A proline on a helical stretch of the target, with small alanines close around it, is the landmark of this binding site. The target is a translational machinery protein from Betaproteobacteria, possibly a single domain of it, and the binder is a 93-residue minibinder. All structures here, and all verdicts on whether a swap helps, hurts or preserves binding, are computed rather than measured.

Target sequence: MSHYHCVVWIDHREAHVIHFKPDDAEESIIHPKSKHKAHLHHKEGVIGPGKTPPDDKYNQEVADAIKDAGEILIVGPSTAKLELFKYLQKHAPAIAARVVSVETVDHPTDGQLLKFARRHFEADDRMRPQT

Starting binder: DEEDERSEYLREALRIAAKQLIRLLRKGGIDPDLIEAFQNAAASLSPESLEIIEELEREVKRRRASPSASPEEKFLYKRMLFQINVFRSIYNQ

Computed backbone of the complex, before any changes:
Amino acid sequence: MSHYHCVVWIDHREAHVIHFKPDDAEESIIHPKSKHKAHLHHKEGVIGPGKTPPDDKYNQEVADAIKDAGEILIVGPSTAKLELFKYLQKHAPAIAARVVSVETVDHPTDGQLLKFARRHFEADDRMRPQT
Amino acid sequence: DEEDERSEYLREALRIAAKQLIRLLRKGGIDPDLIEAFQNAAASLSPESLEIIEELEREVKRRRASPSASPEEKFLYKRMLFQINVFRSIYNQ
């Protein structure tokens, strides 16, 4: 495991995963593998306003991407971050145990996302012993 | 066996969550007797660990609400409360 910290920015269209250490970072983007481009044309009348059923395959792909991280920060603009965290608690509890926070962050660039995550973990690291 | 693997995975997750919480609580100067009680109960994954978690949660919330708590302390208390919720959530599965 070459990177200990990880941040995930997630919405219903994509997830940005950055694994990082003090002087290095590696990023990837995960998209839902939806067979339903008609999902973009789907009427929301059957599903309540602002709700889309959780995409377990999407959430599992994100889980696979972050499974080796020591500490994980999950962020996003809306409900997808909560859906991912709930998925992890149920299906990947050892990963969920490594999540340090779930926070609201609106549409950052990857550079802004990395900077946010570095500040978050630097504040955390200053307040606990390092070995 | 899938049931055995899931059960062992859950036990591993609880050990990780407990370890993370204990580290935070010690760093935050939470009552060491209460931390030791949690550590002992969590080592065997005893139901007592949930009762102790309730007491830890009350104490951390009280400290977080204090006007004398620094921003750094409030950040740490927020982390503790998050980790308490993670432990409880995994335990109750």
């Amino acid at each position: 495991m070459s990177h200990y910290h990880c941040v995930v920015w997630i919405d219903h269209r994509e997830a940005h995963v950055i694994h990082f250490k003090p002087d290095d970072a590696e990023e990837s983007i995960i998209h839902p593998k939806s067979k339903h481009k008609a999902h973009l044309h789907h009427k929301e009348g059957v599903i309540g306003p602002g709700k889309t059923p959780p995409d377990d395959k999407y959430n599992q792909e994100v889980a696979d991407a972050i499974k080796d991280a020591g500490e994980i920060l999950i962020v996003g603009p809306s409900t997808a971050k909560l859906e991912l965290f709930k998925y992890l608690q149920k299906h990947a509890p050892a990963i969920a145990a490594r999540v340090v926070s779930v926070e609201t962050v609106d549409h950052p660039t990857d550079g802004q996302l990395l900077k946010f995550a570095r500040r978050h973990f630097e504040a955390d690291d200053r307040m606990r012993p390092q070995t | 066996d899938e049931e055995d693997e899931r059960s062992e995975y859950l036990r591993e997750a609880l050990r990780i969550a407990a370890k993370q919480l204990i580290r935070l609580l010690r760093k935050g100067g939470i009552d060491p007797d209460l931390i030791e009680a949690f550590q002992n109960a969590a080592a065997s994954l005893s139901p007592e660990s949930l009762e102790i978690i309730e007491e830890l949660e009350r104490e951390v919330k009280r400290r977080r609400a204090s006007p004398s708590a620094s921003p750094e302390e409030k950040f740490l208390y927020k982390r503790m409360l998050f980790q308490i919720n993670v432990f409880r959530s995994i335990y109750n599965q």

That proline is the target's Pro93. The binder's helix 1 lies across it and the nearby Ala94, Ala97 and Arg98. Helix 4 covers a largely hydrophobic patch formed by the target's Phe85 and Val99 through Val102, and also meets its His120, Ala123, Asp124 and Met127. Each step makes one or two swaps in the running best, which is initially the starting binder.

Step 1 swaps Glu72 to Leu and Ser89 to Thr, and the model says the pair strengthens the interface. Both are in helix 4. Position 72 rests against the target's Met127 before and after, and leucine is plausibly a better partner than a charged glutamate for that greasy side chain. Thr89 gives up serine's hydrogen bond to the target's Gln89 and only grazes it. Neither swap can be credited alone, and both carry forward.

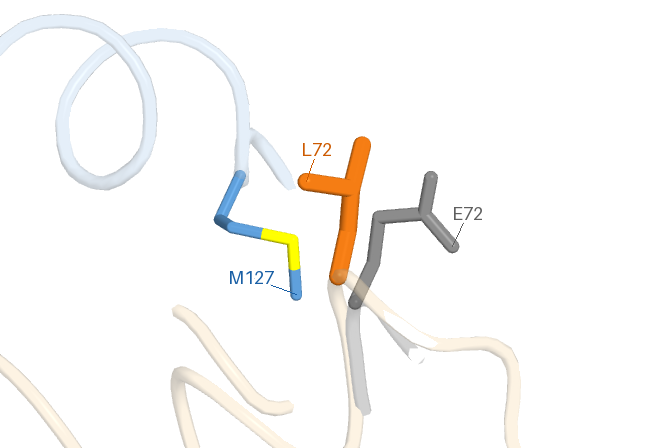
Glu72 to Leu beside the target's Met127, with the old side chain gray, the new one orange and the target's residues blue. Dashes in these pictures mark polar contacts in a single prediction; the description keeps to bonds found in a majority of the models.

In step 2, predicted binding after Ile16 to Leu and Phe75 to Tyr is far worse than that of the running best. In helix 1, Leu16 keeps isoleucine's contacts with the target's Ala94, Ala97 and Arg98. In helix 4, Tyr75 gains hydrogen bonds to the target's His120 but no longer lies against its Asp124. New hydrogen bonds need not repay a disturbed fit, though either swap could be responsible. Both are dropped.

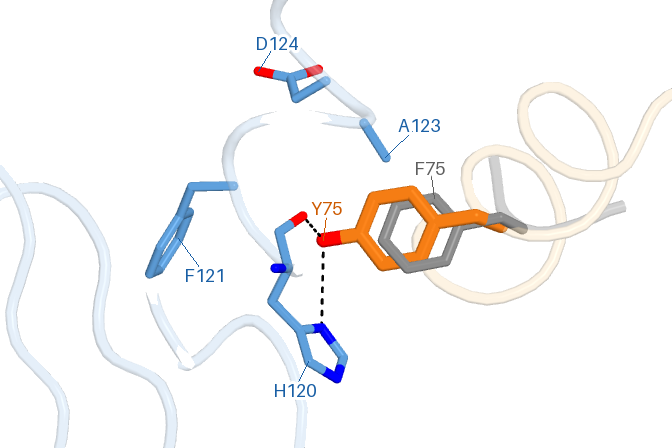
Phe75 to Tyr among the target's His120, Phe121, Ala123 and Asp124.

Introduced into the running best in step 3, Ala13 to Gly produces a predicted gain in binding. The helix 1 alanine sits against the target's Pro93 and Ala94, whereas glycine only skims these and Ala97. The binder's Gln20 also loses a hydrogen bond to the backbone of the target's Gly70, and the binder's Ile90 leaves the target's Ala97. Lost contacts do not explain a gain, but removing the methyl group may let the helix settle more comfortably. Gly13 is kept.

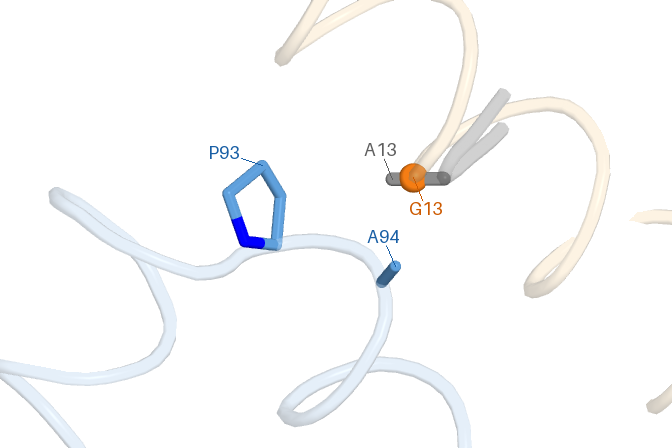
Ala13 to Gly opposite the target's Pro93 and Ala94.

Step 4, Gln20 to Arg with Phe82 to Leu, is predicted to be highly detrimental to binding. In helix 1, Arg20 replaces glutamine's faint contacts with a salt bridge to the target's Glu71. In helix 4, Phe82 spans the target's Phe85 and Val99 through Val102, but Leu82 reaches only Val100 and Ser101. Poorer coverage of this patch probably contributes to the loss, and neither swap stays.

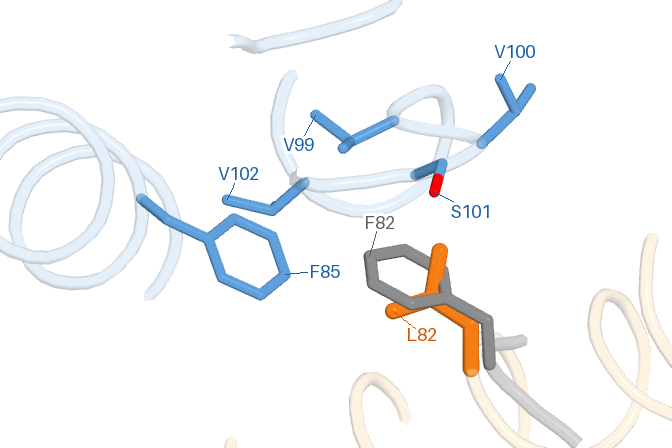
Phe82 to Leu at the target's Phe85 and Val99 through Val102.

In step 5, the expected effect of Leu72 to Ser and Arg79 to Trp is that binding gets much weaker. Ser72 lets go of the target's Met127. Further along helix 4, Arg79 forms salt bridges with the target's Glu71 and Asp124; tryptophan lies against the target's Glu71 and Val100 but has no charge to offer. The binder's Lys27 also loses its hydrogen bond to the backbone of that Asp124. Hydrophobic and polar losses may both count, and the pair is discarded.

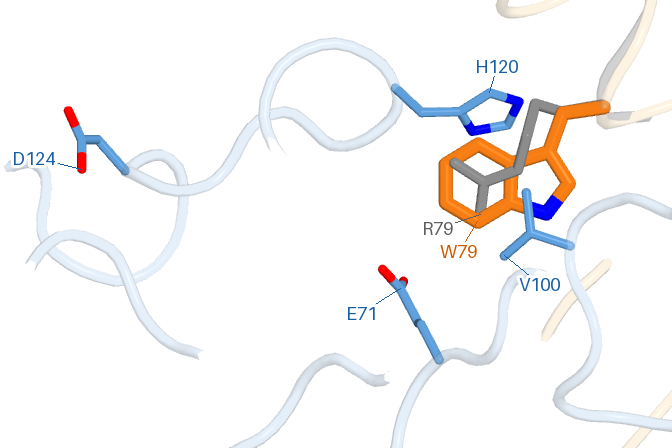
Arg79 to Trp near the target's Glu71, Val100, His120 and Asp124.

Step 6 swaps Leu76 to Met and Arg79 to Asp, which the model says weakens the interface. Met76, in helix 4, does not maintain leucine's contact with the target's Met127. Asp79 forfeits arginine's salt bridges and puts a negative charge near the target's Asp124, where repulsion is likely. A new salt bridge from the binder's Lys78 to the target's Glu103 apparently cannot compensate, and the running best stands.

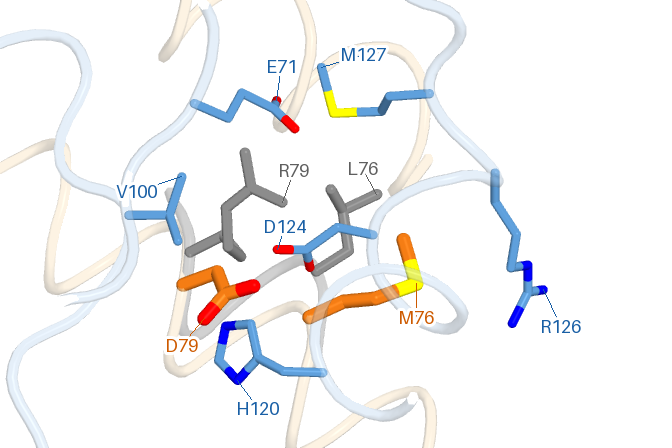
Arg79 to Asp and Leu76 to Met, with target residues including Glu71, Asp124 and Met127.

In step 7, computed binding after Phe82 to Leu alone is worse than that of the running best. This time leucine retains the target's Phe85, Val99, Val100 and Ser101 but misses Val102. With the swap isolated, we can infer that being hydrophobic is not enough here, and that the flat ring's reach or shape matters. The loss is milder than in step 4, so Arg20 offers no rescue there and may add to the damage. Phe82 stays.

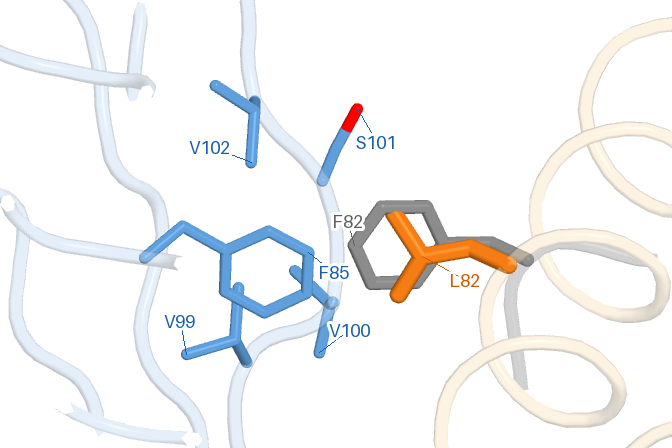
Phe82 to Leu against the target's Phe85, Val99, Val100, Ser101 and Val102.

Introduced in step 8, Ala17 to Val produces a predicted loss in binding. This helix 1 alanine just brushes the target's Ala97, and valine makes fuller contact. Meanwhile the binder's Lys27 and Gln83 lose hydrogen bonds to the target's backbone at Asp124 and Ala97, respectively. The extra bulk may prop the surfaces apart, so that one closer contact costs others. Valine is not kept.

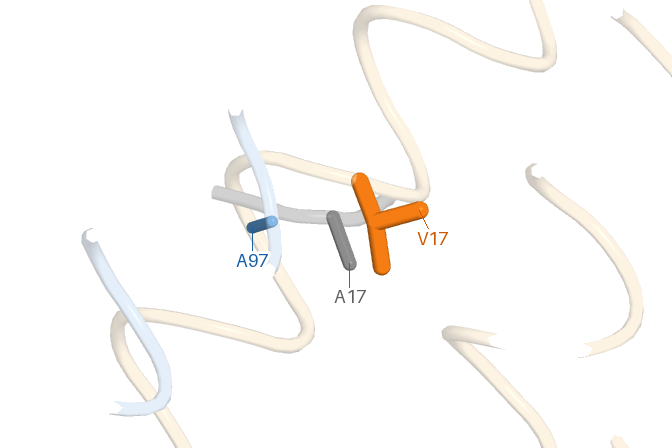
Ala17 to Val facing the target's Ala97.

Step 9, Ala17 to Ile, is expected to be strongly detrimental to binding. Isoleucine also presses on the target's Ala97, while the binder's Ile16 leaves the target's Arg98 and the binder's Arg23 loses its salt bridge to the target's Glu71. The penalty grows from valine to isoleucine, which suggests limited room, and both of these beta-branched residues suit a helix less well than alanine. Ala17 remains.

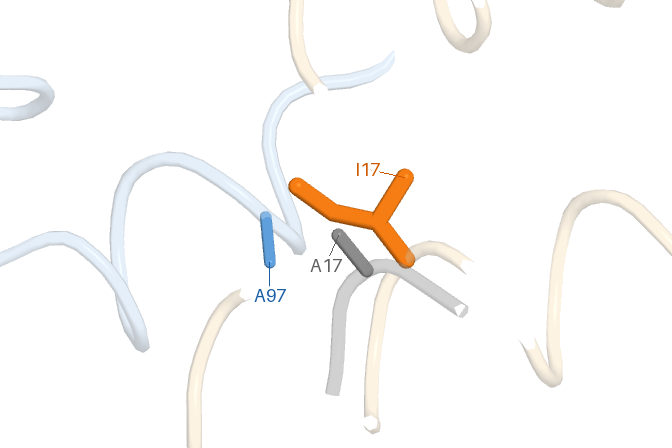
Ala17 to Ile facing the target's Ala97.

In step 10, the modelled effect of Gln20 to Asn and Phe82 to Tyr is much weaker binding. Asn20 gains a hydrogen bond to the backbone of the target's Ala97, but Tyr82 retains only Ser101 from the target patch that phenylalanine covers. A hydroxyl is costly to bury without a partner and may displace the ring, although the two swaps are not separated here. Neither is carried forward.

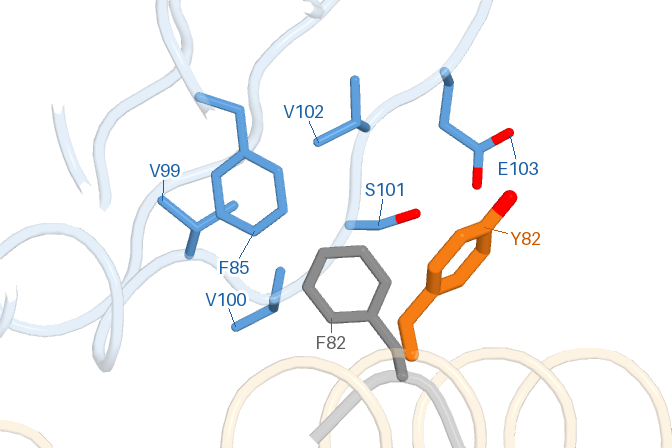
Phe82 to Tyr with the target's Phe85 and Val99 through Glu103.

Step 11 swaps Lys27 to Arg, and the model says the interface stays about as strong. The helix 1 lysine engages the target's Asp124 through a salt bridge and a backbone hydrogen bond. Arginine instead bonds to the backbone of the target's Met127 and lies along its Arg128 and Pro129, close to the positive charge of Arg128. Gains and costs seem to cancel, and Lys27 is retained.

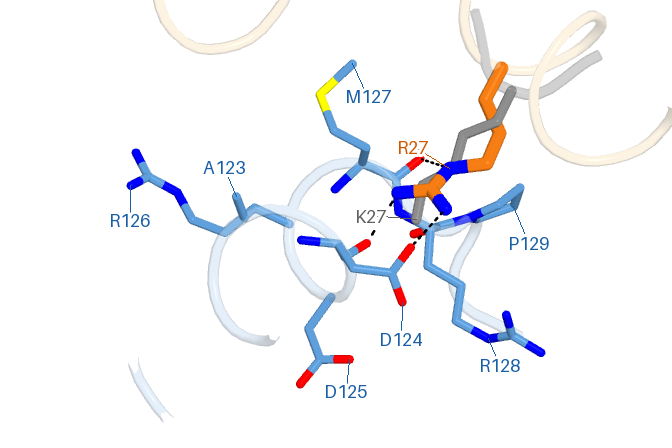
Lys27 to Arg alongside the target's Ala123 through Pro129.

In step 12, predicted binding after Arg79 to Val and Phe82 to Met is far worse than that of the running best. Short, uncharged Val79 loses the salt bridges to the target's Glu71 and Asp124 and scarcely reaches its Val100. Met82 holds the target's Val99 through Ser101 but not Phe85 or Val102. Either loss could matter, and both swaps are dropped.

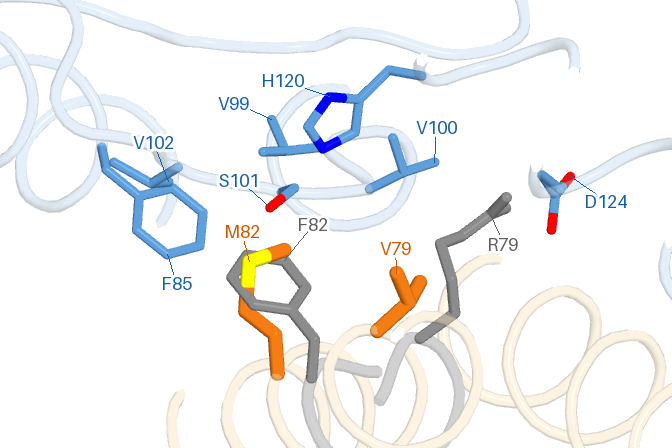
Phe82 to Met and Arg79 to Val, with target residues including Phe85, Val100, Val102 and Asp124.

Introduced in step 13, Gly13 to Arg produces a large predicted loss in binding. Glycine lies lightly over the target's Pro93, Ala94 and Ala97. With arginine the binder cannot be placed reliably, so there are no new contacts to interpret. Since even alanine fares worse than glycine, a lack of space is a reasonable inference. Gly13 stays.

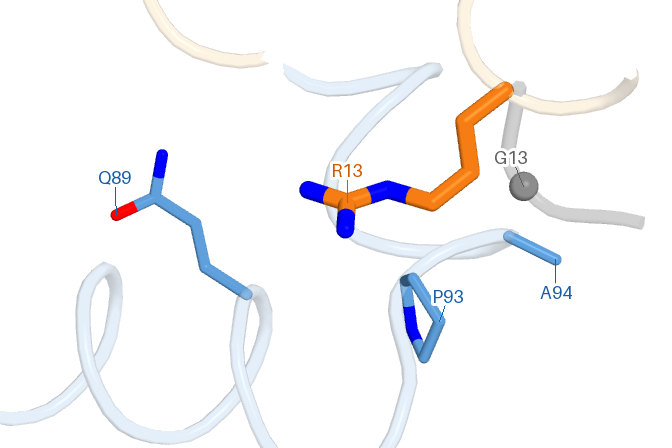
Gly13 to Arg near the target's Gln89, Pro93 and Ala94.

Step 14, Asp31 to Asn with Arg64 to Tyr, is predicted to be very detrimental to binding. Neither Asp31, in a binder loop, nor Arg64, in helix 3, touches the target consistently, yet the variant's position on the target becomes uncertain. The contacts do not explain this result, and the pair is discarded.

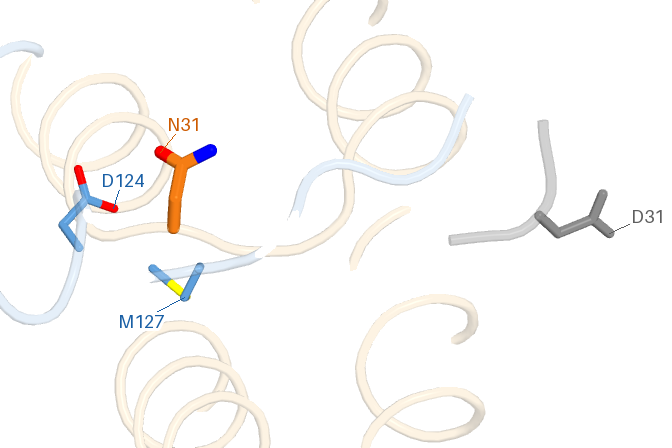
Asp31 to Asn, with the variant laid onto the earlier design's pose and the target's Asp124 and Met127 drawn.

In step 15, the expected effect of Phe75 to Gln and Phe82 to Trp is that binding gets weaker. Gln75 keeps the target's Met127 but gives up its His120, Ala123 and Asp124. Trp82 covers most of phenylalanine's patch and adds a hydrogen bond to the backbone of the target's Val99. The contacts cast more suspicion on Gln75, but they cannot clear the larger ring. Both phenylalanines remain.

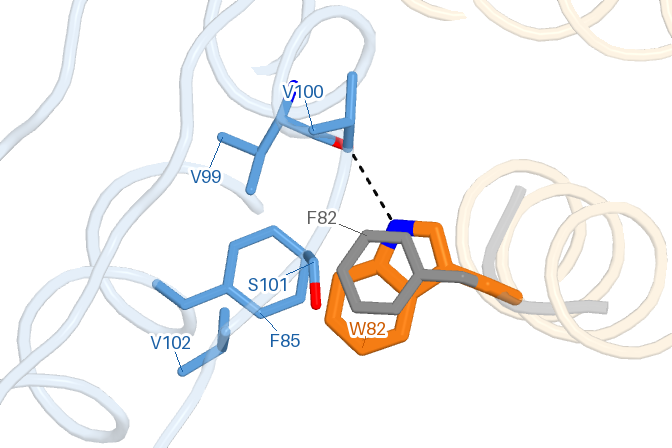
Phe82 to Trp over the target's Phe85 and Val99 through Val102.

Step 16 swaps Phe82 to Ser, which the model says greatly weakens the interface. Small, polar serine leaves the target's hydrophobic patch almost bare, with just a glancing touch on its Val100. The penalty exceeds that for leucine alone, consistent with a need for broad nonpolar coverage. The running best is unchanged.

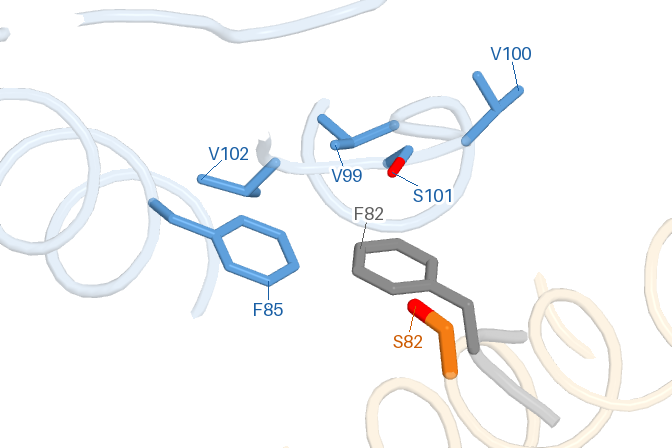
Phe82 to Ser at the target's Phe85 and Val99 through Val102.

In step 17, computed binding after Gly13 to Met and Ala17 to Ser is far worse than that of the running best. The original residues make only light contact around the target's Pro93, Ala94 and Ala97, and the variant has no dependable placement. Crowding by methionine would fit the other results at position 13, but serine's share is unknown. Neither swap is kept.

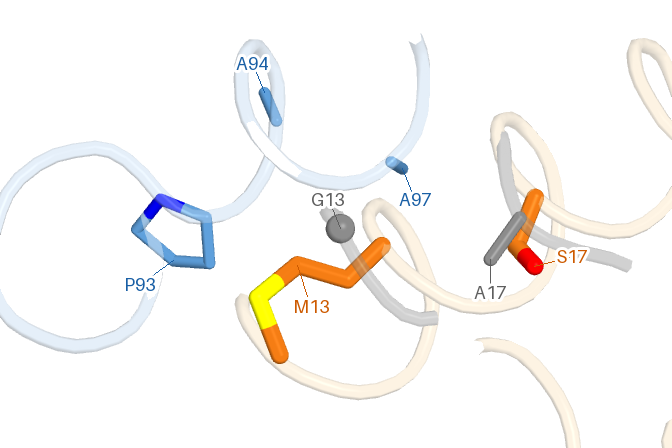
Gly13 to Met and Ala17 to Ser opposite the target's Pro93, Ala94 and Ala97.

Introduced together in step 18, Tyr9 to Leu and Gln20 to Arg produce a predicted gain in binding. In helix 1, Leu9 rests on the target's Pro93 as tyrosine does. Where glutamine hardly engages, Arg20 forms a salt bridge with the target's Glu71, lies against its Arg98 and hydrogen bonds to its backbone at Gly70 and Ala97. The binder's Arg23 gives up its own bridge to that glutamate, and the binder's Lys27 shifts its backbone bond from the target's Asp124 to Met127. Arg20's network is a tempting explanation, but Leu9 arrives with it, and step 4 shows that Arg20 guarantees nothing. Both are kept.

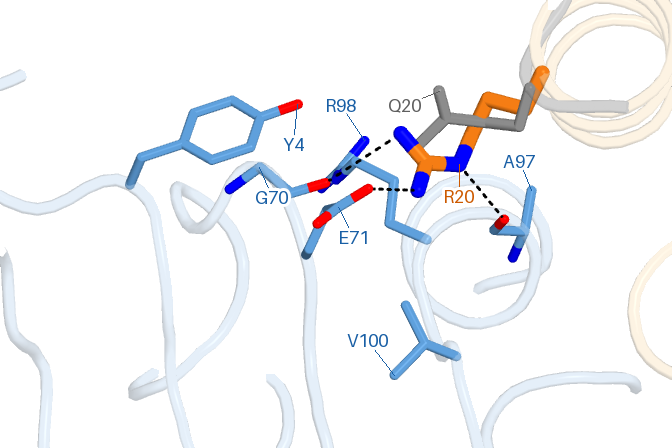
Gln20 to Arg among target residues including Gly70, Glu71, Ala97 and Arg98.

The overall best design combines Tyr9 to Leu, Ala13 to Gly, Gln20 to Arg, Glu72 to Leu and Ser89 to Thr. It is predicted to bind far better than the starting binder, and its interface is modelled with confidence.

Final binder: DEEDERSELLREGLRIAAKRLIRLLRKGGIDPDLIEAFQNAAASLSPESLEIIEELEREVKRRRASPSASPLEKFLYKRMLFQINVFRTIYNQ

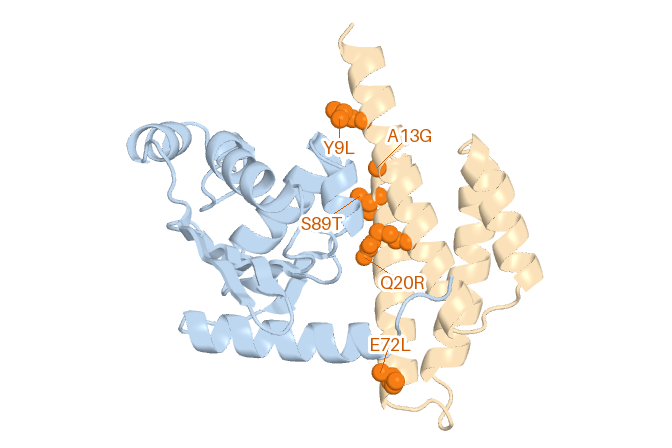
The whole final complex, with the target pale blue, the binder pale orange and the side chains that differ from the start shown as orange spheres.

On the binder's helix 4, the predictions favor phenylalanine at position 82, spread across the target's Phe85 and Val99 through Val102. Leucine and serine each fall short alone, while tyrosine, methionine and tryptophan appear only in losing pairs. Arg79 seems well matched to the target's Glu71 and Asp124, and Phe75 to the target's surface from His120 to Met127, although their replacements always come with a second swap. Leucines at binder positions 72 and 76 give the target's Met127 hydrophobic company.

On helix 1, the predictions favor very small residues facing the target's Pro93, Ala94 and Ala97: glycine at 13 and alanine at 17, flanked by the nonpolar Leu9, Leu10 and Ile16. Further along, they favor Arg20 reaching the target's Glu71 and nearby backbone, at least in a binder with Leu9 and Phe82, and they accept lysine or arginine at 27. They argue against added bulk at binder positions 13 and 17, a neutral or negative residue at 79, and anything at 82 that uncovers the target's hydrophobic patch.